A phenylalanine sits on a strand of the target, its aromatic ring offering a nonpolar surface at a site that also takes in helices and loops. The target is the SF3 helicase domain of the avian encephalomyelitis virus genome polyprotein, and the binder is a helical minibinder of 76 residues. Every structure and outcome here is computed, and none is measured.

Target sequence: LNKLGRLDKPNAPILVRAEPTVLYLYGNRGGGKSLASMAIAVKLCKELGISHVEGIYTKPIMSDFWDGYAGQPVVIMDDLGQSTSDEDWTNFCQLVSSCPLRLNMANLEKKGTQFNSPFIIASSNLSHPCPKTVYCTDAIARRLHIKVKVSPKEEFSTHAMLD

Starting design: MSRATRLLEAMLEIVELAILFHNRETNGDDREAFDQFKEEARAFAKKARSPQELQEYLRVNFQKFFERIDERRRRQ

Structure prediction before any mutation:
């Protein structure tokens, strides 16, 4: 309940935030990680008592901007580590922290929006991400709170998850 | 119920669904092991002093649990 009231005010100052809990899905390309991420996010919203329409934000990995973010409790970050830059992992570490974080917004009316989501569902092909620009390999590993391998199965379809 | 406890309950339910649909348990022993893991995690959440303590518990203990599942599947 408190999370819903707080999450409805993304522009309010956040002096303290809890580190988000990370579900990390990894596995081979084409294994259904994106479908799993969305299906799990929808189910998580149901368990939290909120509409998945209002409760899920999917971060466009190819963009630095968070436009459309409005304090949704569940954030999806698909395909981390697919770019030639390590920026994805640096940004991930900043999000998975208790330090206040203002998000980069292209829309000036949304400037100053702070990140305050309690859940991140991240996915990657990498079982053990170790980018060159992160000097401590534990920095990423410590943030992968629930790490799950995803195998390519037909029962992974959205229909099977929503049953 | 505390916020940390509600967080844990939601995560356990979602991971259980992921196990059932994505990694498919191979026998009842794996399901029984997950039920025990859930009870231990719930007990820890009641005594955890901070969200960080709970997150570290989850990180370590989910990893251990999935390693056990993978080992059992290789033996079968």
């Amino acid at each position: 309940l408190n999370k819903l009231g707080r999450l409805d005010k993304p522009n309010a100052p956040i002096l303290v935030r809890a580190e988000p809990t990370v579900l990390y899905l990894y596995g081979n390309r084409g294994g259904g990680k994106s479908l799993a991420s969305m299906a799990i996010a929808v189910k998580l919203c149901k368990e939290l008592g909120i509409s998945h329409v209002e409760g899920i934000y999917t971060k466009p990995i190819m963009s630095d901007f968070w436009d459309g973010y409005a304090g949704q409790p569940v954030v999806i970050m698909d395909d981390l580590g697919q770019s030639t830059s390590d920026e994805d992992w640096t940004n991930f570490c900043q999000l998975v922290s208790s330090c206040p974080l203002r998000l980069n917004m292209a829309n000036l009316e949304k400037k100053g929006t702070q990140f305050n989501s309690p859940f991140i569902i991240a996915s990657s092909n990498l079982s053990h991400p170790c980018p060159k620009t992160v000097y401590c390999t534990d920095a990423i590993a410590r943030r992968l709170h629930i790490k799950v391998k995803v195998s390519p199965k037909e029962e992974f379809s959205t229909h099977a998850m929503l049953d | 119920m505390s916020r940390a406890t509600r967080l844990l309950e939601a995560m356990l339910e979602i991971v259980e669904l992921a196990i059932l649909f994505h990694n498919r348990e191979t026998n009842g022993d794996d399901r029984e092991a997950f039920d025990q893991f859930k009870e231990e995690a719930r007990a820890f959440a009641k005594k955890a002093r901070s969200p960080q303590e709970l997150q570290e518990y989850l990180r370590v203990n989910f990893q251990k649990f999935f390693e056990r599942i993978d080992e059992r599947r290789r033996r079968q």

That phenylalanine is target Phe119. The binder meets the site with helices 1 and 3. Each variant is built on, and compared with, the working design, the best one so far.

## Variant 1: Leu58Asp

Leu58Asp ranks lower and is dropped. Binder Leu58, in helix 3, only grazes target His145, and the variant cannot be placed with confidence. A charge here may disturb the binder's own helical packing, though no contacts are available to confirm it.

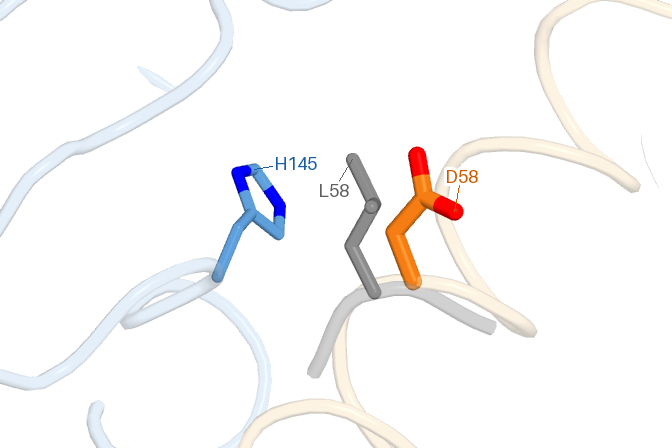
Leu58Asp overlaid on the earlier pose near target His145, with the old side chain gray, the new one orange and target residues blue. Throughout, dashed lines are the polar contacts of just the one model drawn; the text follows the consensus of the predictions, so the two can differ.

## Variant 2: Ala10Gly

Ala10Gly leaves the ranking about level and is not kept. Both residues, in helix 1, merely brush target Leu44 and Glu47, so the methyl group seems to contribute little in this pose.

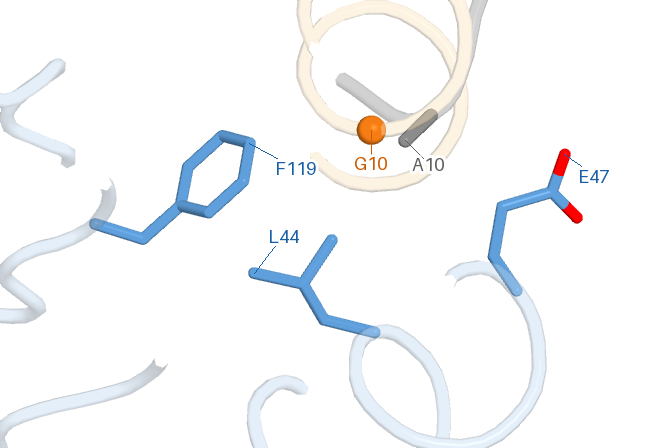
Ala10Gly beside target Leu44, Glu47 and Phe119.

## Variant 3: Phe21Leu

Phe21Leu is predicted to bind more tightly and becomes the working design. In helix 1, leucine keeps the ring's contact with target Met161 and adds target Ala36. The pose shifts, bringing binder Ile14 against target Phe119. A smaller hydrophobic side chain may let the helix settle better.

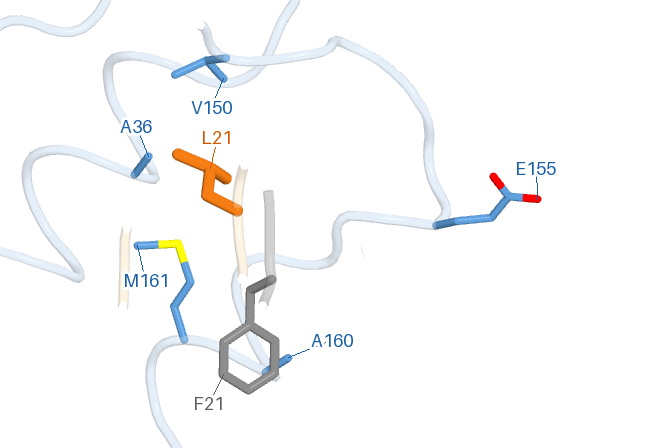
Phe21Leu with target Ala36, Val150 and Met161.

## Variant 4: Met11Asn, Glu13Lys, Gln55His

Together, Met11Asn, Glu13Lys and Gln55His are expected to enhance affinity greatly, and all are carried forward. Asn11 turns methionine's packing on target Thr21 into a hydrogen bond and still touches Phe119. Lys13 removes a negative charge from beside target Glu47 and lies against it and Leu44. In helix 3, His55 hydrogen-bonds to target Glu19 and Thr21 and packs more broadly than glutamine along Glu19, Pro20, Thr21 and His145. This variant alone cannot apportion the credit.

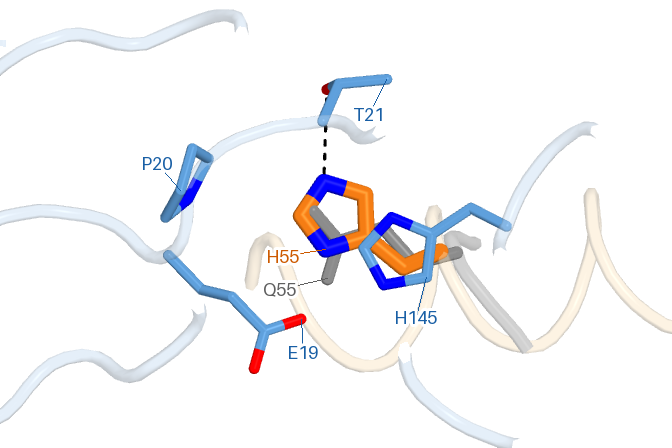
Gln55His with target Glu19, Pro20, Thr21 and His145.

## Variant 5: Ala4Met, Lys13Leu, Ile14Val

Ala4Met, Lys13Leu and Ile14Val rank far lower and are discarded. Position 4 has no lasting target contact either way. Leu13 adds target Lys43 but gives up the positive charge near Glu47. Val14 keeps isoleucine's hydrophobic partners, target Leu23, Leu44 and Phe119, and adds Ile146 as the pose moves. Lost charge pairing or a looser fit could be responsible.

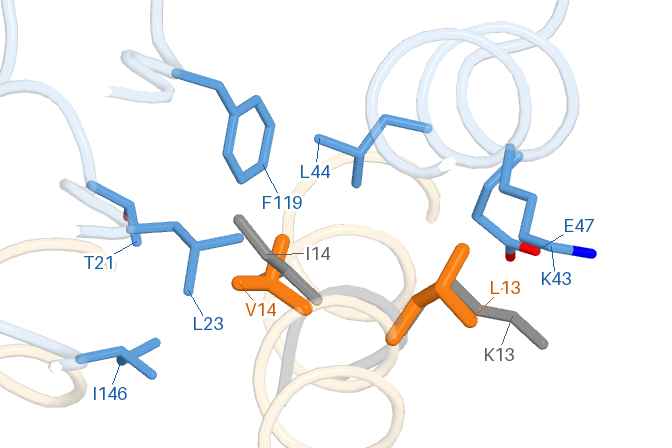
Ile14Val and Lys13Leu among target Leu23, Lys43, Leu44, Glu47 and Phe119.

## Variant 6: Ser2His, Leu7Phe, Glu9Gln

The combination of Ser2His, Leu7Phe and Glu9Gln is computed to be strongly unfavorable and is dropped. Loop position 2 stays clear of the target. Phe7 rests on target Pro118 and Phe119 as leucine does, and Gln9 removes a like charge near target Glu47. These contacts do not explain so large a loss.

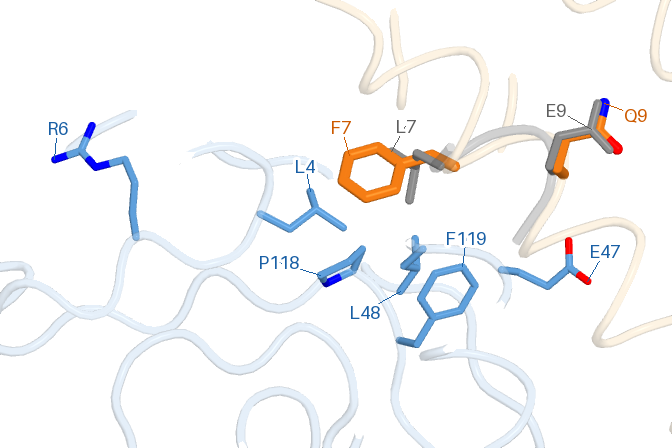
Leu7Phe and Glu9Gln near target Glu47, Leu48, Pro118 and Phe119.

## Variant 7: Lys13Ala, Ile14Val, Leu21Asn

With Lys13Ala, Ile14Val and Leu21Asn, the binder is predicted to bind much more weakly, and none is kept. No reliable pose emerges. The mutations remove the charge beside target Glu47, trim a hydrophobic contact and put a polar amide where leucine meets target Val148 and Val150. Any of these might contribute.

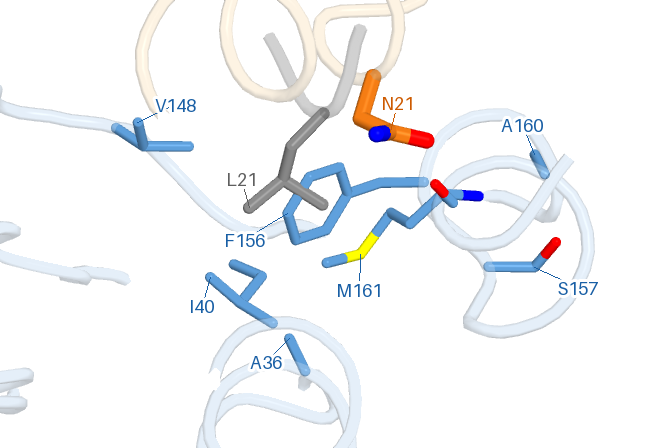
Leu21Asn with target Ala36, Ile40, Val148 and Met161.

## Variant 8: Arg3Ala

Arg3Ala is superior by the score and joins the working design. Neither residue, early in helix 1, holds a steady target contact, so the interface offers no explanation. Alanine's preference for helices is one possibility.

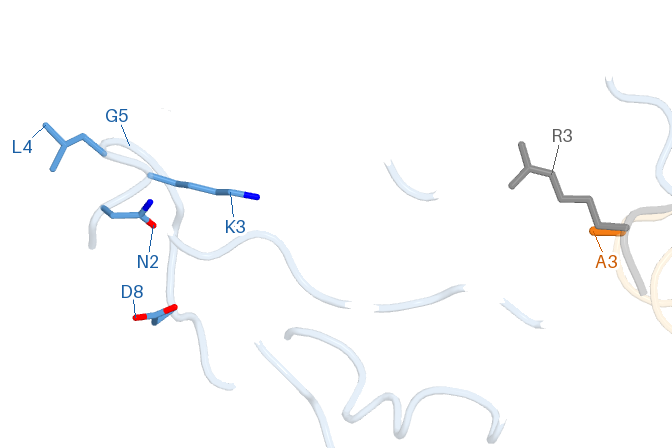
Arg3Ala near target Asn2, Lys3, Leu4 and Asp8.

## Variant 9: His55Gln

The reversion His55Gln is expected to reduce affinity sharply, so histidine stays. Glutamine still hydrogen-bonds to target Thr21 and reaches the Glu19 backbone, but it trades the ring's packing along Glu19, Pro20, Thr21 and His145 for a contact with Ala18. This isolates one mutation from variant 4 and suggests that the ring's fit matters beyond hydrogen bonding alone.

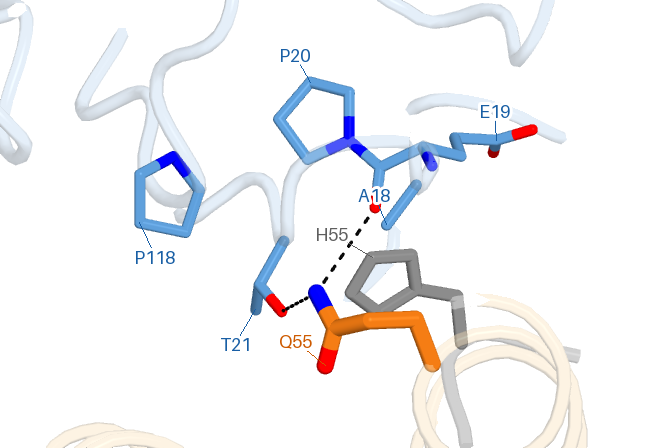
His55Gln with target Ala18, Glu19, Pro20 and Thr21, the old binder overlaid on the new pose.

## Variant 10: Glu56Ala

Glu56Ala ranks lower and is set aside. Neither side chain at this helix 3 position engages the target consistently. Binder Arg59 gains a salt bridge with target Glu19, while binder Pro51 and Gln52 lose contacts with the same loop. The cause is unclear and may be indirect.

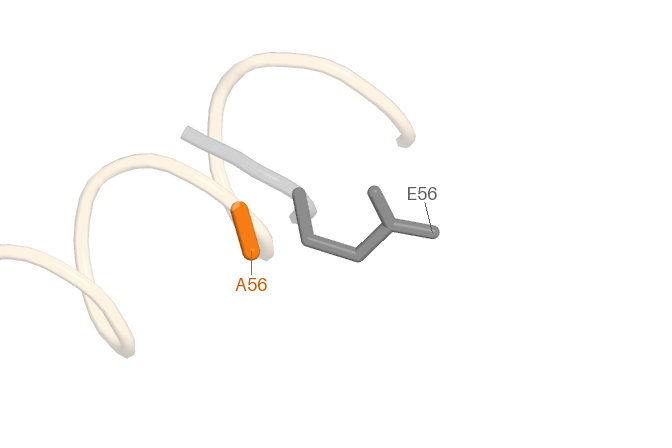
Glu56Ala, with the old binder overlaid on the new pose and no target residue close enough to draw.

## Variant 11: Phe62Ile

Phe62Ile is computed to be favorable and is adopted. Both side chains pack from helix 3 against target Ile146, but the pose shifts: binder Glu25 reaches target Lys149, and His55 hydrogen-bonds to the target Pro118 backbone. The compact isoleucine may allow better seating while preserving the hydrophobic contact.

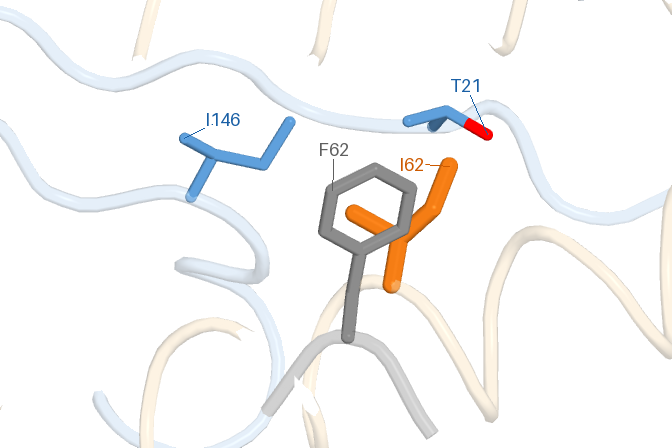
Phe62Ile with target Thr21 and Ile146, the old binder overlaid on the new pose.

## Variant 12: Leu7Phe, Ala10Leu, Phe66Met

Leu7Phe, Ala10Leu and Phe66Met prove inferior by the score and are not retained. Phe7 keeps target Pro118, Met66 keeps target Ile146, and Leu10 adds target Glu47 to alanine's partners, Leu48 and Phe119. Extra bulk may crowd helix 1, but the contacts single out no cause.

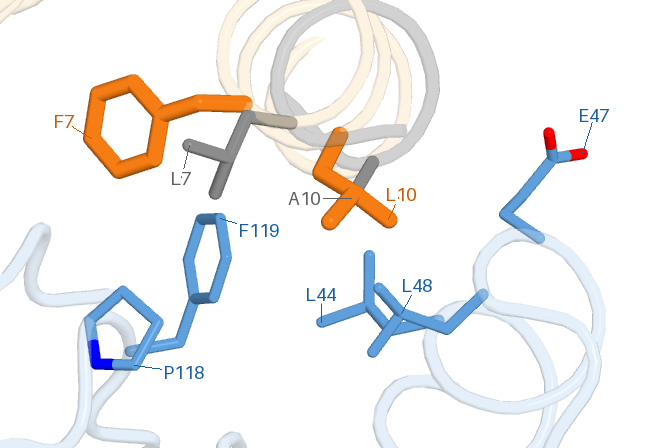
Ala10Leu and Leu7Phe beside target Glu47, Leu48, Pro118 and Phe119.

## Variant 13: Glu25Arg

Glu25Arg is predicted to bind more weakly, so glutamate remains. From helix 1, Glu25 lies along target Lys149, Val150 and Ser151, hydrogen-bonding to the serine's side chain and backbone. Arginine keeps none of this, probably because it cannot accept those bonds and brings positive charge toward the lysine.

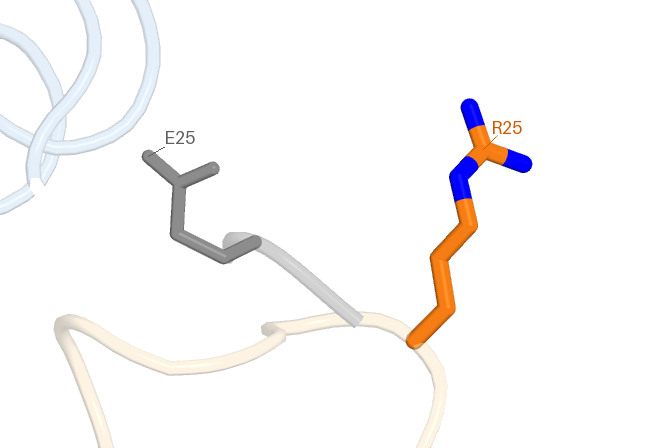
Glu25Arg, with the old binder overlaid on the new pose and no target residue near enough to show.

## Variant 14: Gln63Arg

Gln63Arg ranks about the same and is not taken up. In helix 3, arginine replaces a hydrogen bond to the target Arg142 backbone with packing against that residue, and still touches target His145. The exchange appears even.

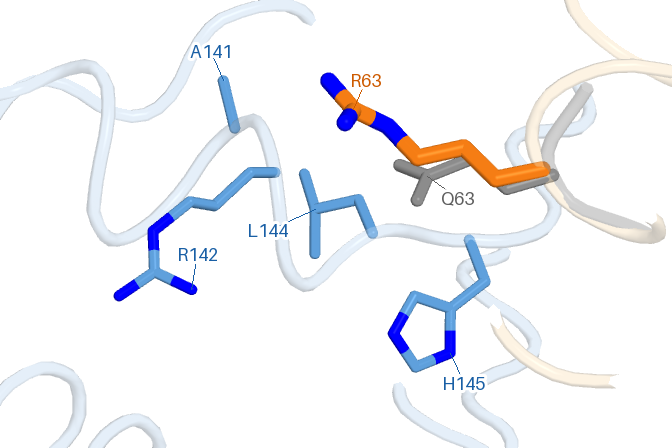
Gln63Arg with target Ala141, Arg142, Leu144 and His145.

## Variant 15: Glu9Arg, Leu20Tyr, Arg24Pro

Glu9Arg, Leu20Tyr and Arg24Pro are computed to be roughly neutral, and the working design stands. Arg9 forms a salt bridge with target Glu47, while Tyr20 loses leucine's faint touch on target Met161. Pro24 meets target Glu154 but forfeits arginine's hydrogen bonds to Thr158 and the Phe156 backbone. Gains and losses may cancel.

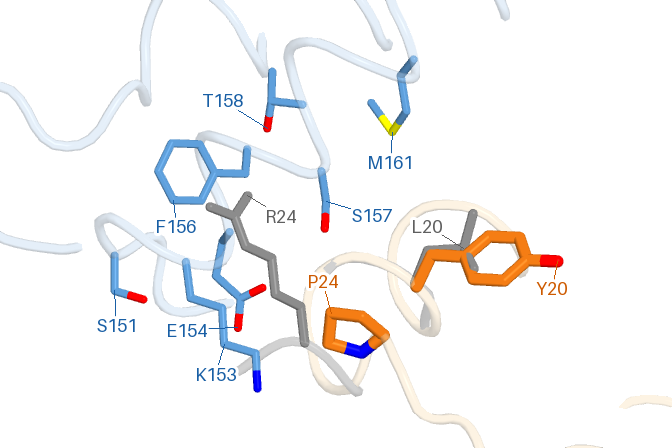
Arg24Pro and Leu20Tyr near target Glu154, Phe156, Thr158 and Met161.

## Variant 16: Lys13Arg, Leu20Glu, Phe66Asn

Lys13Arg, Leu20Glu and Phe66Asn are expected to reduce affinity and are left behind. Arg13 keeps target Leu44 and Glu47 but brings its charge close to Lys43. Glu20 makes no stable contact, and Asn66 sets a polar amide against target Ile146. Repulsion and poorer hydrophobic packing are both plausible causes.

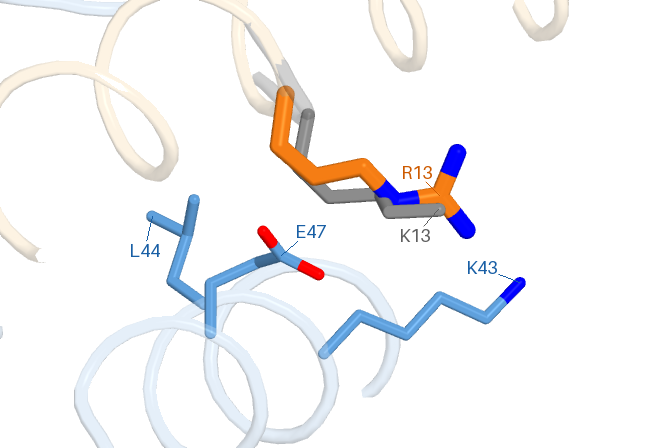
Lys13Arg with target Lys43, Leu44 and Glu47.

## Variant 17: Glu9His

Glu9His leaves predicted binding essentially unchanged and is not kept. Histidine still touches target Glu47 and removes the like-charge pairing, which suggests that this repulsion costs little.

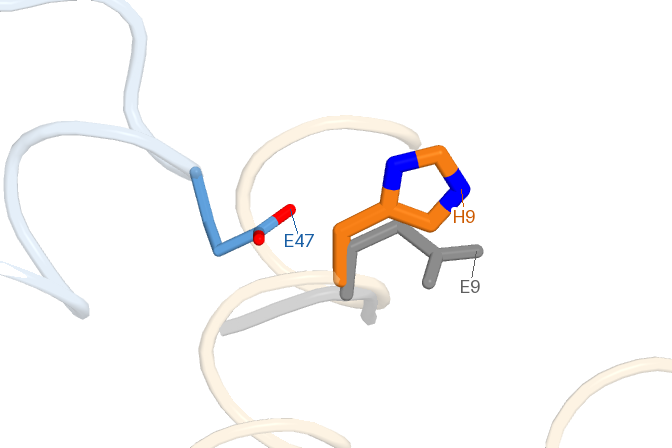
Glu9His beside target Glu47.

## What the target wants

The best design is variant 11, which carries Arg3Ala, Met11Asn, Glu13Lys, Phe21Leu, Gln55His and Phe62Ile. It ranks far higher than the start, and its interface is modelled with confidence.

Final design: MSAATRLLEANLKIVELAILLHNRETNGDDREAFDQFKEEARAFAKKARSPQELHEYLRVNIQKFFERIDERRRRQ

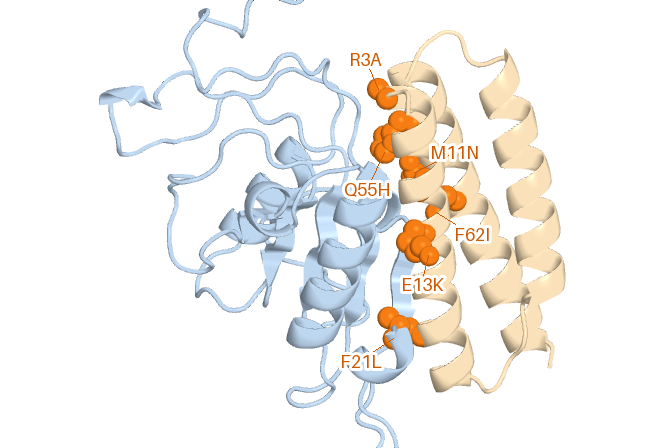
The final complex, target pale blue and binder pale orange, with side chains that differ from the start as orange spheres.

The predictions favor a hydrophobic face of moderate bulk. Binder Ile14 covers target Leu23, Leu44 and Phe119, binder Leu17 and Leu21 meet target Leu162, and binder Ile62 and Phe66 rest on target Ile146. At positions 21 and 62, aliphatic side chains outrank phenylalanine.

Among polar residues, the clearest predicted preferences are histidine at 55, against the target's Thr21 region, and glutamate at 25, hydrogen-bonded to target Ser151. Binder Asn11 at target Thr21 and Lys13 beside target Glu47 fit their surroundings, although neither is tested alone. Positions 9 and 63 tolerate the single changes tried, and alanine is favored over arginine at 3.

The predictions argue against Asp58, Arg25, Gln55 and Ala56 in the binder. Phe7, Val14 and replacements for Phe66 appear only in lower-ranking combinations, so the case against them is less certain.